# Mutating a minibinder against a LysR-type helix-turn-helix protein

The target is an HTH lysR-type domain-containing protein from Gammaproteobacteria.

Target sequence: MNKLRHMSLFAHIVESGSITAAAQSLDLSKSVVSQHLKSLEQDLGVTLLKRTTRRQSLTFAGKAFYEQCKVLNQTAQHAWHEAQ

Starting binder sequence: SLSPLETELALLEGYASAFKRMIKAADNLKASLDAQIAKVKKKGGSKKDKKKLKELKKNAREAVKFKKLGQEQLKEVQAAVVKQKKLVAKENS

This is the structural model for those sequences.
């Protein structure tokens, strides 16, 4: 289930606009967030964020994967609502 | 309201549904990319067409990797659902 957490983190990075903003929102260090993203990319064998641009942007794989990761975050929110 | 055990079960069942949708989305993406690959192959062998074909094939392989991840995660989540259902059943007995 560690991959589930990394996928949810990736969605949060995209929605926050940067690794720095996501780290700030989650009260984590930038290096920890970056490390989790690298671990996810290694497990997939794909690059999700471009390193060759002047700013971070999604690759083709990153766009496709984000849409799926977004559903995971929505699932957690929905389950909490149903428990109330 | 749901108990903590029932809340965890609902979350796990939701994740199972999400991973099933991920697998289907990856299949649809792969099929779309395969159709695009076939179309570019019909156009011939220009330098631009060869570069496009290489990119499309890379993206198709990535779609297969997304499907594989979804299948692995679905298997893990479904096993967790089975275990969680037993815990809920004991709580309700």
């Amino acid at each position: 289930m560690n991959k589930l957490r990394h996928m949810s983190l990736f969605a949060h990075i995209v929605e926050s606009g940067s690794i720095t903003a996501a780290a700030q929102s989650l009260d984590l260090s930038k290096s920890v967030v970056s490390q989790h993203l690298k671990s996810l990319e290694q497990d997939l064998g794909v690059t999700l964020l471009k390193r060759t641009t002047r700013r971070q942007s999604l690759t083709f794989a990153g766009k496709a994967f984000y849409e799926q990761c977004k559903v995971l975050n929505q699932t957690a929110q929905h389950a909490w609502h149903e428990a109330q | 309201s749901l108990s903590p055990l029932e809340t965890e079960l609902a979350l796990l069942e939701g994740y199972a549904s999400a991973f099933k949708r991920m697998i289907k989305a990856a299949d649809n993406l792969k099929a779309s990319l395969d159709a695009q690959i076939a179309k570019v192959k019909k156009k011939g062998g220009s330098k631009k067409d060869k570069k496009k074909l290489k990119e499309l094939k890379k993206n198709a392989r990535e779609a297969v990797k997304f499907k594989k991840l979804g299948q692995e995660q679905l298997k893990e989540v479904q096993a967790a659902v089975v275990k969680q259902k037993k815990l809920v059943a004991k709580e309700n007995s």

Every structure and every change in binding described here is a computed prediction, not a measurement.

## The surface around target L4 and M7

The first step is M22L, in the binder's first helix, and against the starting design it is predicted to lose on affinity. Methionine lies against target M7, F65 and Q68, whereas leucine keeps only Q68, and binder L69 also slips off target M7. Both side chains are hydrophobic, so the likely difference is the reach of methionine's unbranched chain. M22 stays.

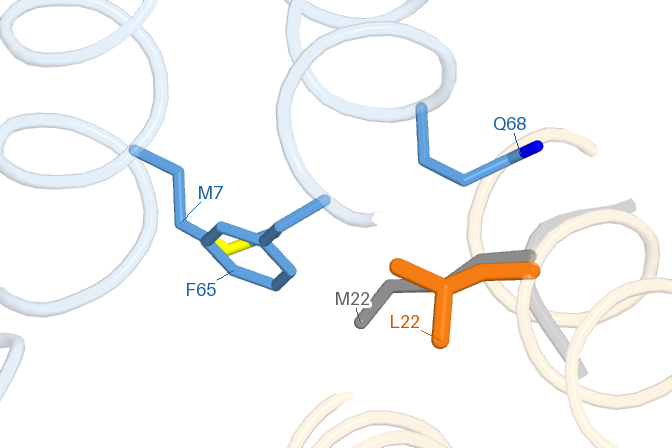
M22L beside target M7, F65 and Q68, with the old side chain in gray, the new one in orange and target residues in blue. These views use one predicted model apiece and draw its polar contacts as dashes; some don't hold up in repeat predictions, and the text doesn't count them.

For F19M, a turn earlier in the same helix, the model expects binding to fall. The ring covers target L4, M7 and L72, but methionine misses M7. Elsewhere, binder L69 loses target M7, and binder L11 and Y15 leave target T75, with Y15 picking up A76. A flexible chain probably fills this space less well than a broad ring, and F19 is retained.

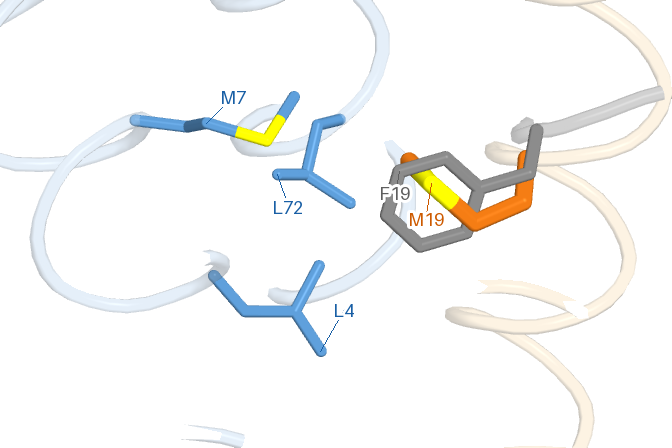
F19M with target L4, M7 and L72.

The Y15S variant is predicted to bind far more weakly. Tyrosine, also on the first helix, rests on target L4, L72 and T75. With serine the binder cannot be placed reliably, so there are no new contacts to read, but such a small residue presumably leaves much of that surface uncovered. Y15 stays.

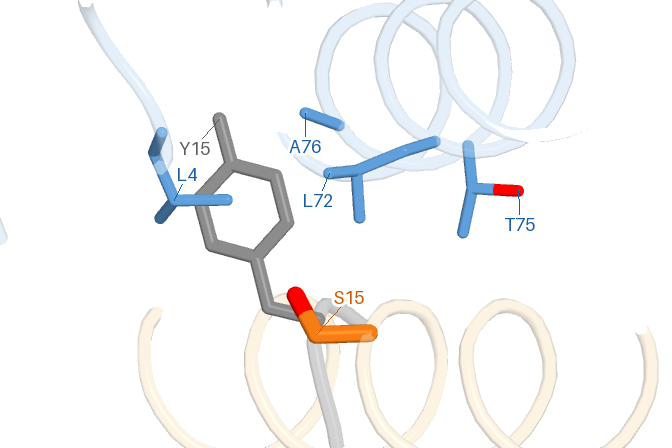
Y15S with target L4, L72, T75 and A76.

Against the working design, L69F in the second helix wins on predicted affinity. Phenylalanine meets the same target residues as leucine, namely K3, M7, L44 and F65, so the ring may simply fill this largely nonpolar site more completely. The first helix adjusts too: binder A18 gains target L72, binder Y15 gains target A76, and binder L11 and Y15 let go of target T75. The mutation is carried forward.

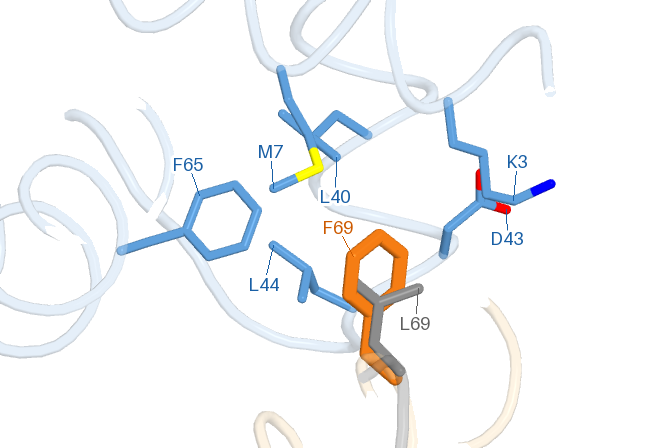
L69F with target K3, M7, L40, D43, L44 and F65.

## The flanks near target V71, V46 and F60

For R21Q, on the first helix, the model expects binding to rise. Arginine and glutamine both only graze target Q68 and V71, so the contacts do not explain the gain from removing this positive charge. Q21 joins F69 in the working design.

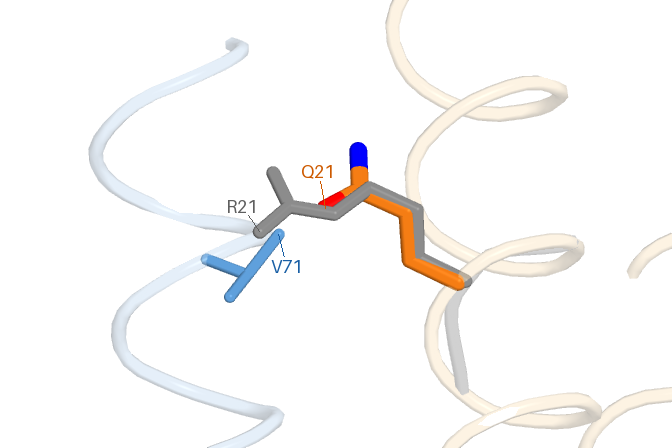
R21Q beside target V71.

The E62R variant is computed to bind much more weakly, and it is dropped. This second-helix position leans on target V46 before and after the mutation. Reversing the charge may upset the local electrostatics, perhaps with the binder's own K65 a turn away, but the contacts themselves show no cause.

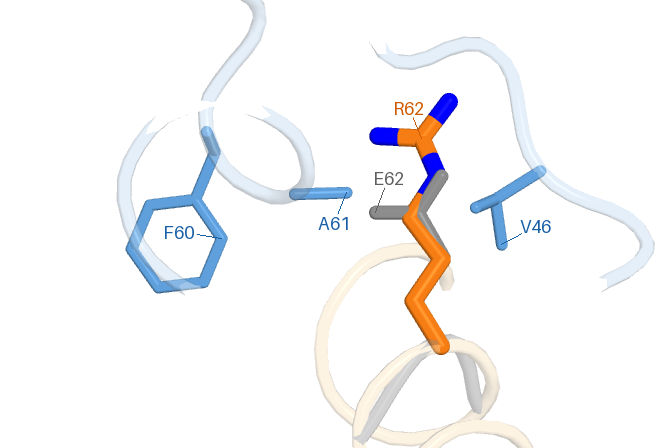
E62R with target V46, F60 and A61.

Set against the working design, L29K loses heavily on predicted affinity. Leucine, further along the first helix, sits on target F60, while lysine finds no lasting partner. Binder L33 also comes off F60, and binder L11 off target A79. A charged side chain seems a poor cover for this aromatic ring, so L29 remains.

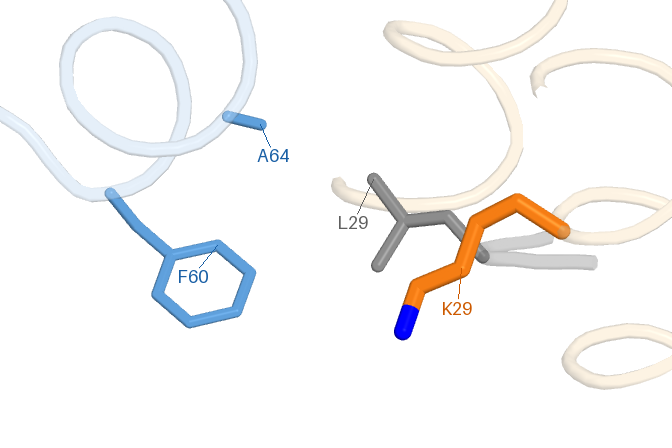
L29K with target F60 and A64.

## Along the binder's first helix

For A18K, binding is expected to fall. Alanine tucks against target L72, whereas lysine lies on target V71 instead, and binder F19 loses its own contact with L72. A small residue here probably lets the helices approach closely enough for that neighbouring ring to seat. The alanine is kept.

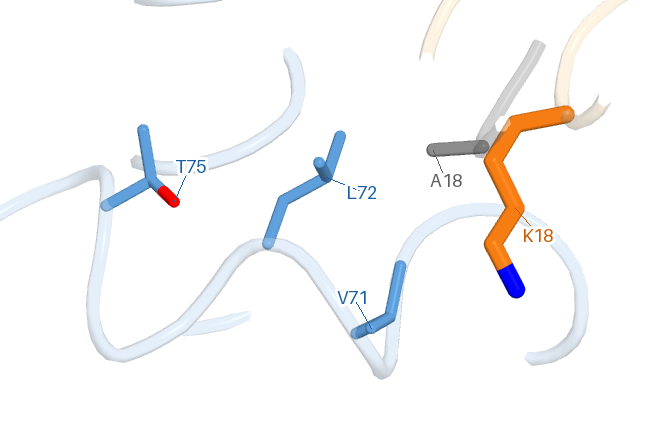
A18K with target V71, L72 and T75.

All told, the L12F variant is predicted to bind about as well as the working design. Leucine only brushes target M1, and phenylalanine makes fuller contact with it. That methionine is in a loop at the very start of the chain, where extra packing may be worth little. The mutation is not adopted.

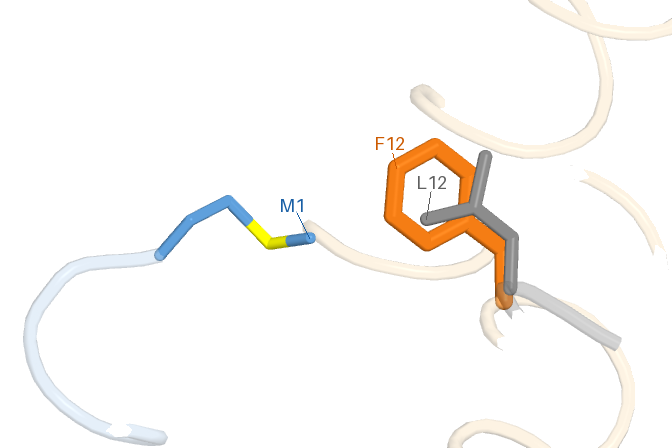
L12F beside target M1.

Against the working design, M22R loses by a wide margin on modelled affinity. Arginine holds on to target Q68 but gives up F65, while binder A18 gains target T75. Leucine at this position also lost F65, which suggests that reaching this ring matters, and a charge beside it may add a further cost. M22 stays again.

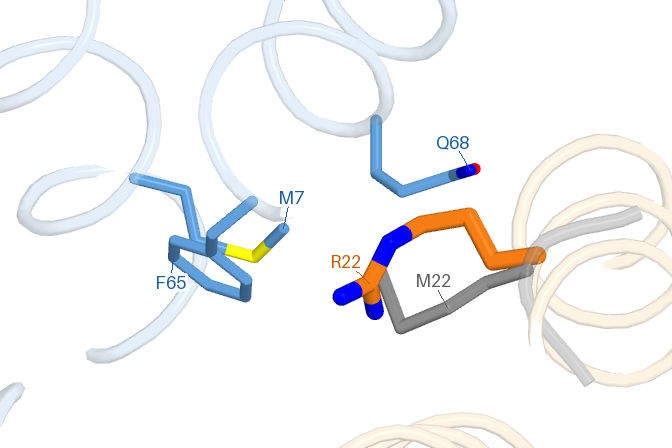
M22R with target M7, F65 and Q68.

For Y15F, the model expects binding to drop. In this comparison tyrosine touches target L4, L72 and T75, while phenylalanine touches L4 and A76. Only the hydroxyl has gone, and it may help position the ring, although no hydrogen bond to the target is evident. With the larger predicted loss for serine, this suggests that ring and hydroxyl both contribute. Tyrosine is retained.

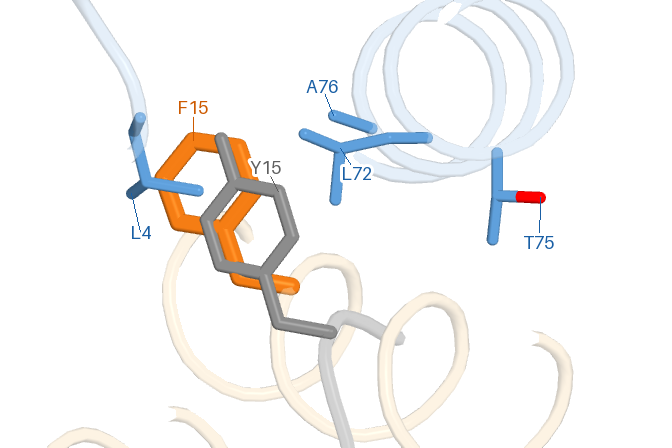
Y15F with target L4, L72, T75 and A76.

The A25N variant is modelled as binding much the same as the working design. Alanine hardly reaches target Q68, whereas asparagine lies against it and forms a hydrogen bond. That bond may only repay the cost of taking water away from the two amides. A25 is left in place.

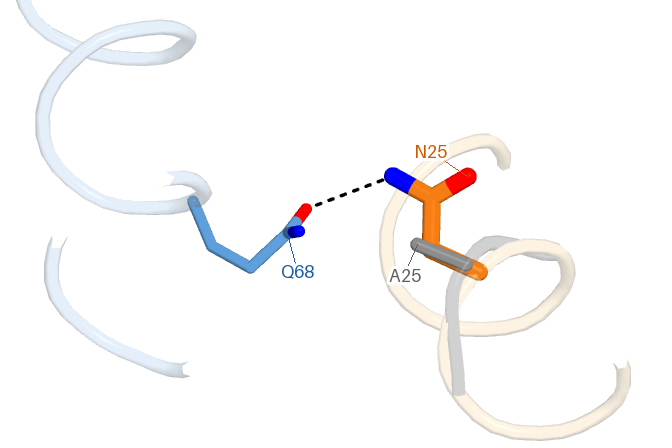
A25N beside target Q68.

## Along the binder's second helix

Compared with the working design, N59I falls far behind on predicted affinity. Either side chain contacts target F60, but with isoleucine, binder L33 loses that ring. The β-branched residue may disturb how the two binder helices share F60, so added hydrophobicity is no guarantee of better packing. N59 stays.

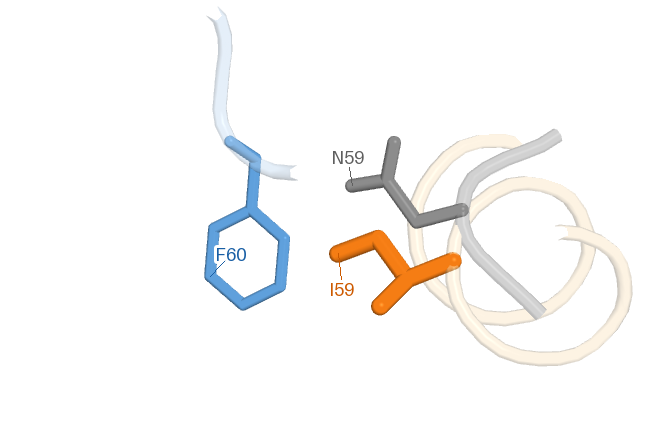
N59I beside target F60.

For F66Y, the model expects binding to fall sharply. Phenylalanine sits among target L44, A61, A64 and F65. Tyrosine hydrogen-bonds to the backbone of A64 and reaches Q68, but leaves L44 and A61, the latter now touched by binder E62. Accommodating the hydroxyl appears to pull the ring out of a snug nonpolar site, and the mutation is rejected.

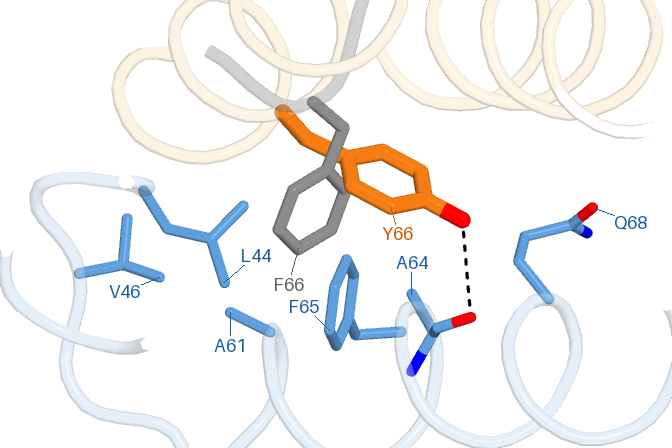
F66Y with target L44, V46, A61, A64, F65 and Q68.

The F69L variant, which restores the starting residue, is predicted to bind far more weakly. Leucine still meets target K3, M7, L44 and F65, while binder M22 regains target M7 and binder A18 loses target L72. The swap favors phenylalanine in both directions, consistent with the larger side chain filling the site better. F69 remains.

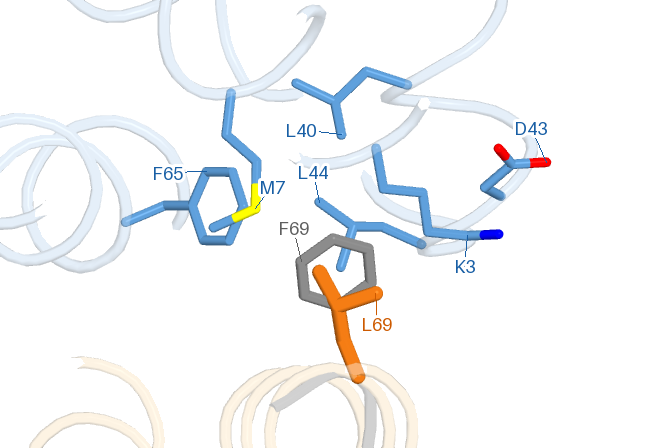
F69L with target K3, M7, L40, D43, L44 and F65.

Against the working design, F66I wins on predicted affinity. Isoleucine keeps target A61 and F65 and gives up L44 and A64, while binder E62 gains target A61 and binder F69 gains target D43. Taken with the tyrosine result, this suggests that a compact nonpolar residue suits the site, perhaps by letting its neighbours settle closer. I66 is carried forward.

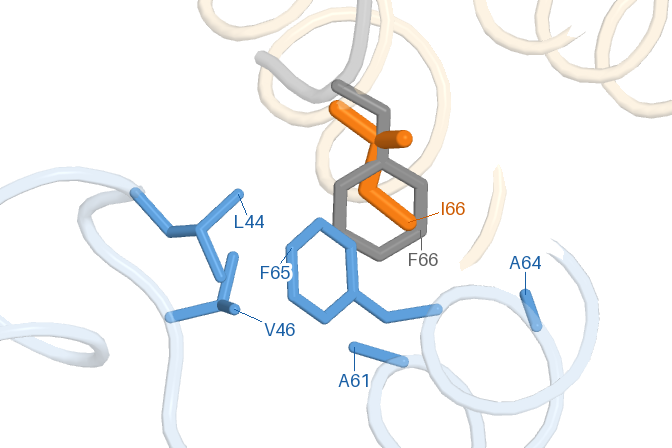
F66I with target L44, V46, A61, A64 and F65.

## The edge near target A79

For L11F, early in the binder's first helix, the model expects binding to hold roughly steady. Phenylalanine preserves leucine's contacts with target A76 and A79 and adds W80. There seems to be room for a ring, but no clear reward for reaching the tryptophan, so L11 is kept.

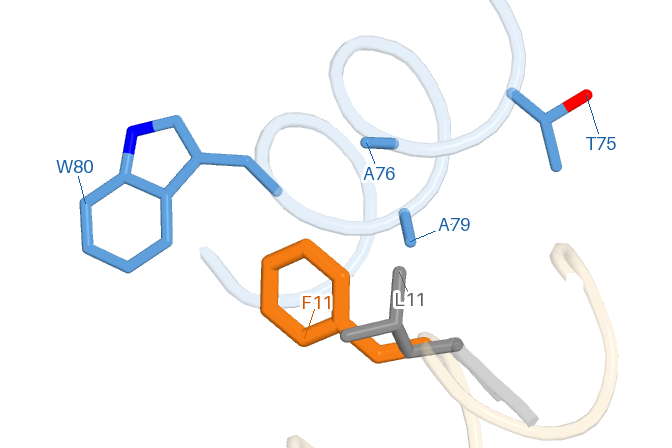
L11F with target T75, A76, A79 and W80.

## The whole interface

The best design carries R21Q, F66I and L69F. It is predicted to bind far better than the starting design, and its interface is modelled with confidence.

Final binder sequence: SLSPLETELALLEGYASAFKQMIKAADNLKASLDAQIAKVKKKGGSKKDKKKLKELKKNAREAVKIKKFGQEQLKEVQAAVVKQKKLVAKENS

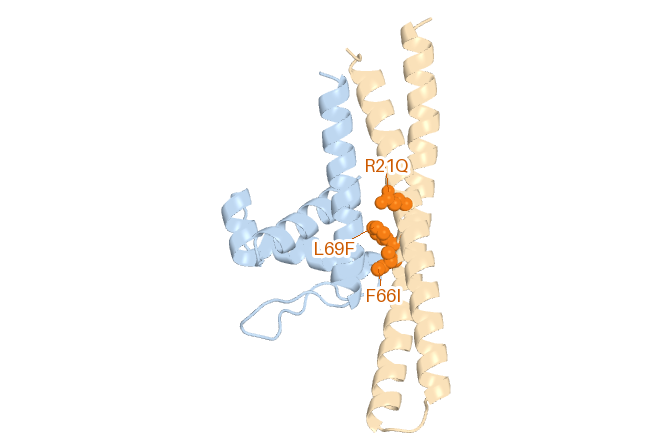
The final complex, with the target in pale blue, the binder in pale orange and the side chains that differ from the start as orange spheres.

The predictions favor a closely fitted hydrophobic face, with size chosen position by position. On the binder's second helix, that means an aromatic ring at 69, against target M7, L44 and F65, beside a compact isoleucine at 66. On the first helix, it means tyrosine at 15 and phenylalanine at 19 over target L4 and L72, a small residue at 18, and methionine at 22 to reach target F65. Around target F60, they favor keeping binder L29, L33 and N59 together. On the binder's flanks, glutamine at 21 and glutamate at 62 both fare better than arginine, for reasons the contacts leave open.

The predictions argue against positive charges at binder positions 18, 22, 29 and 62, against trimming the rings at 15, 19 and 69, and against tyrosine at 66 or isoleucine at 59. Extra contacts from positions 11, 12 and 25 bring no clear predicted gain, so a new hydrogen bond or a larger ring is best judged by what happens to the packing around it.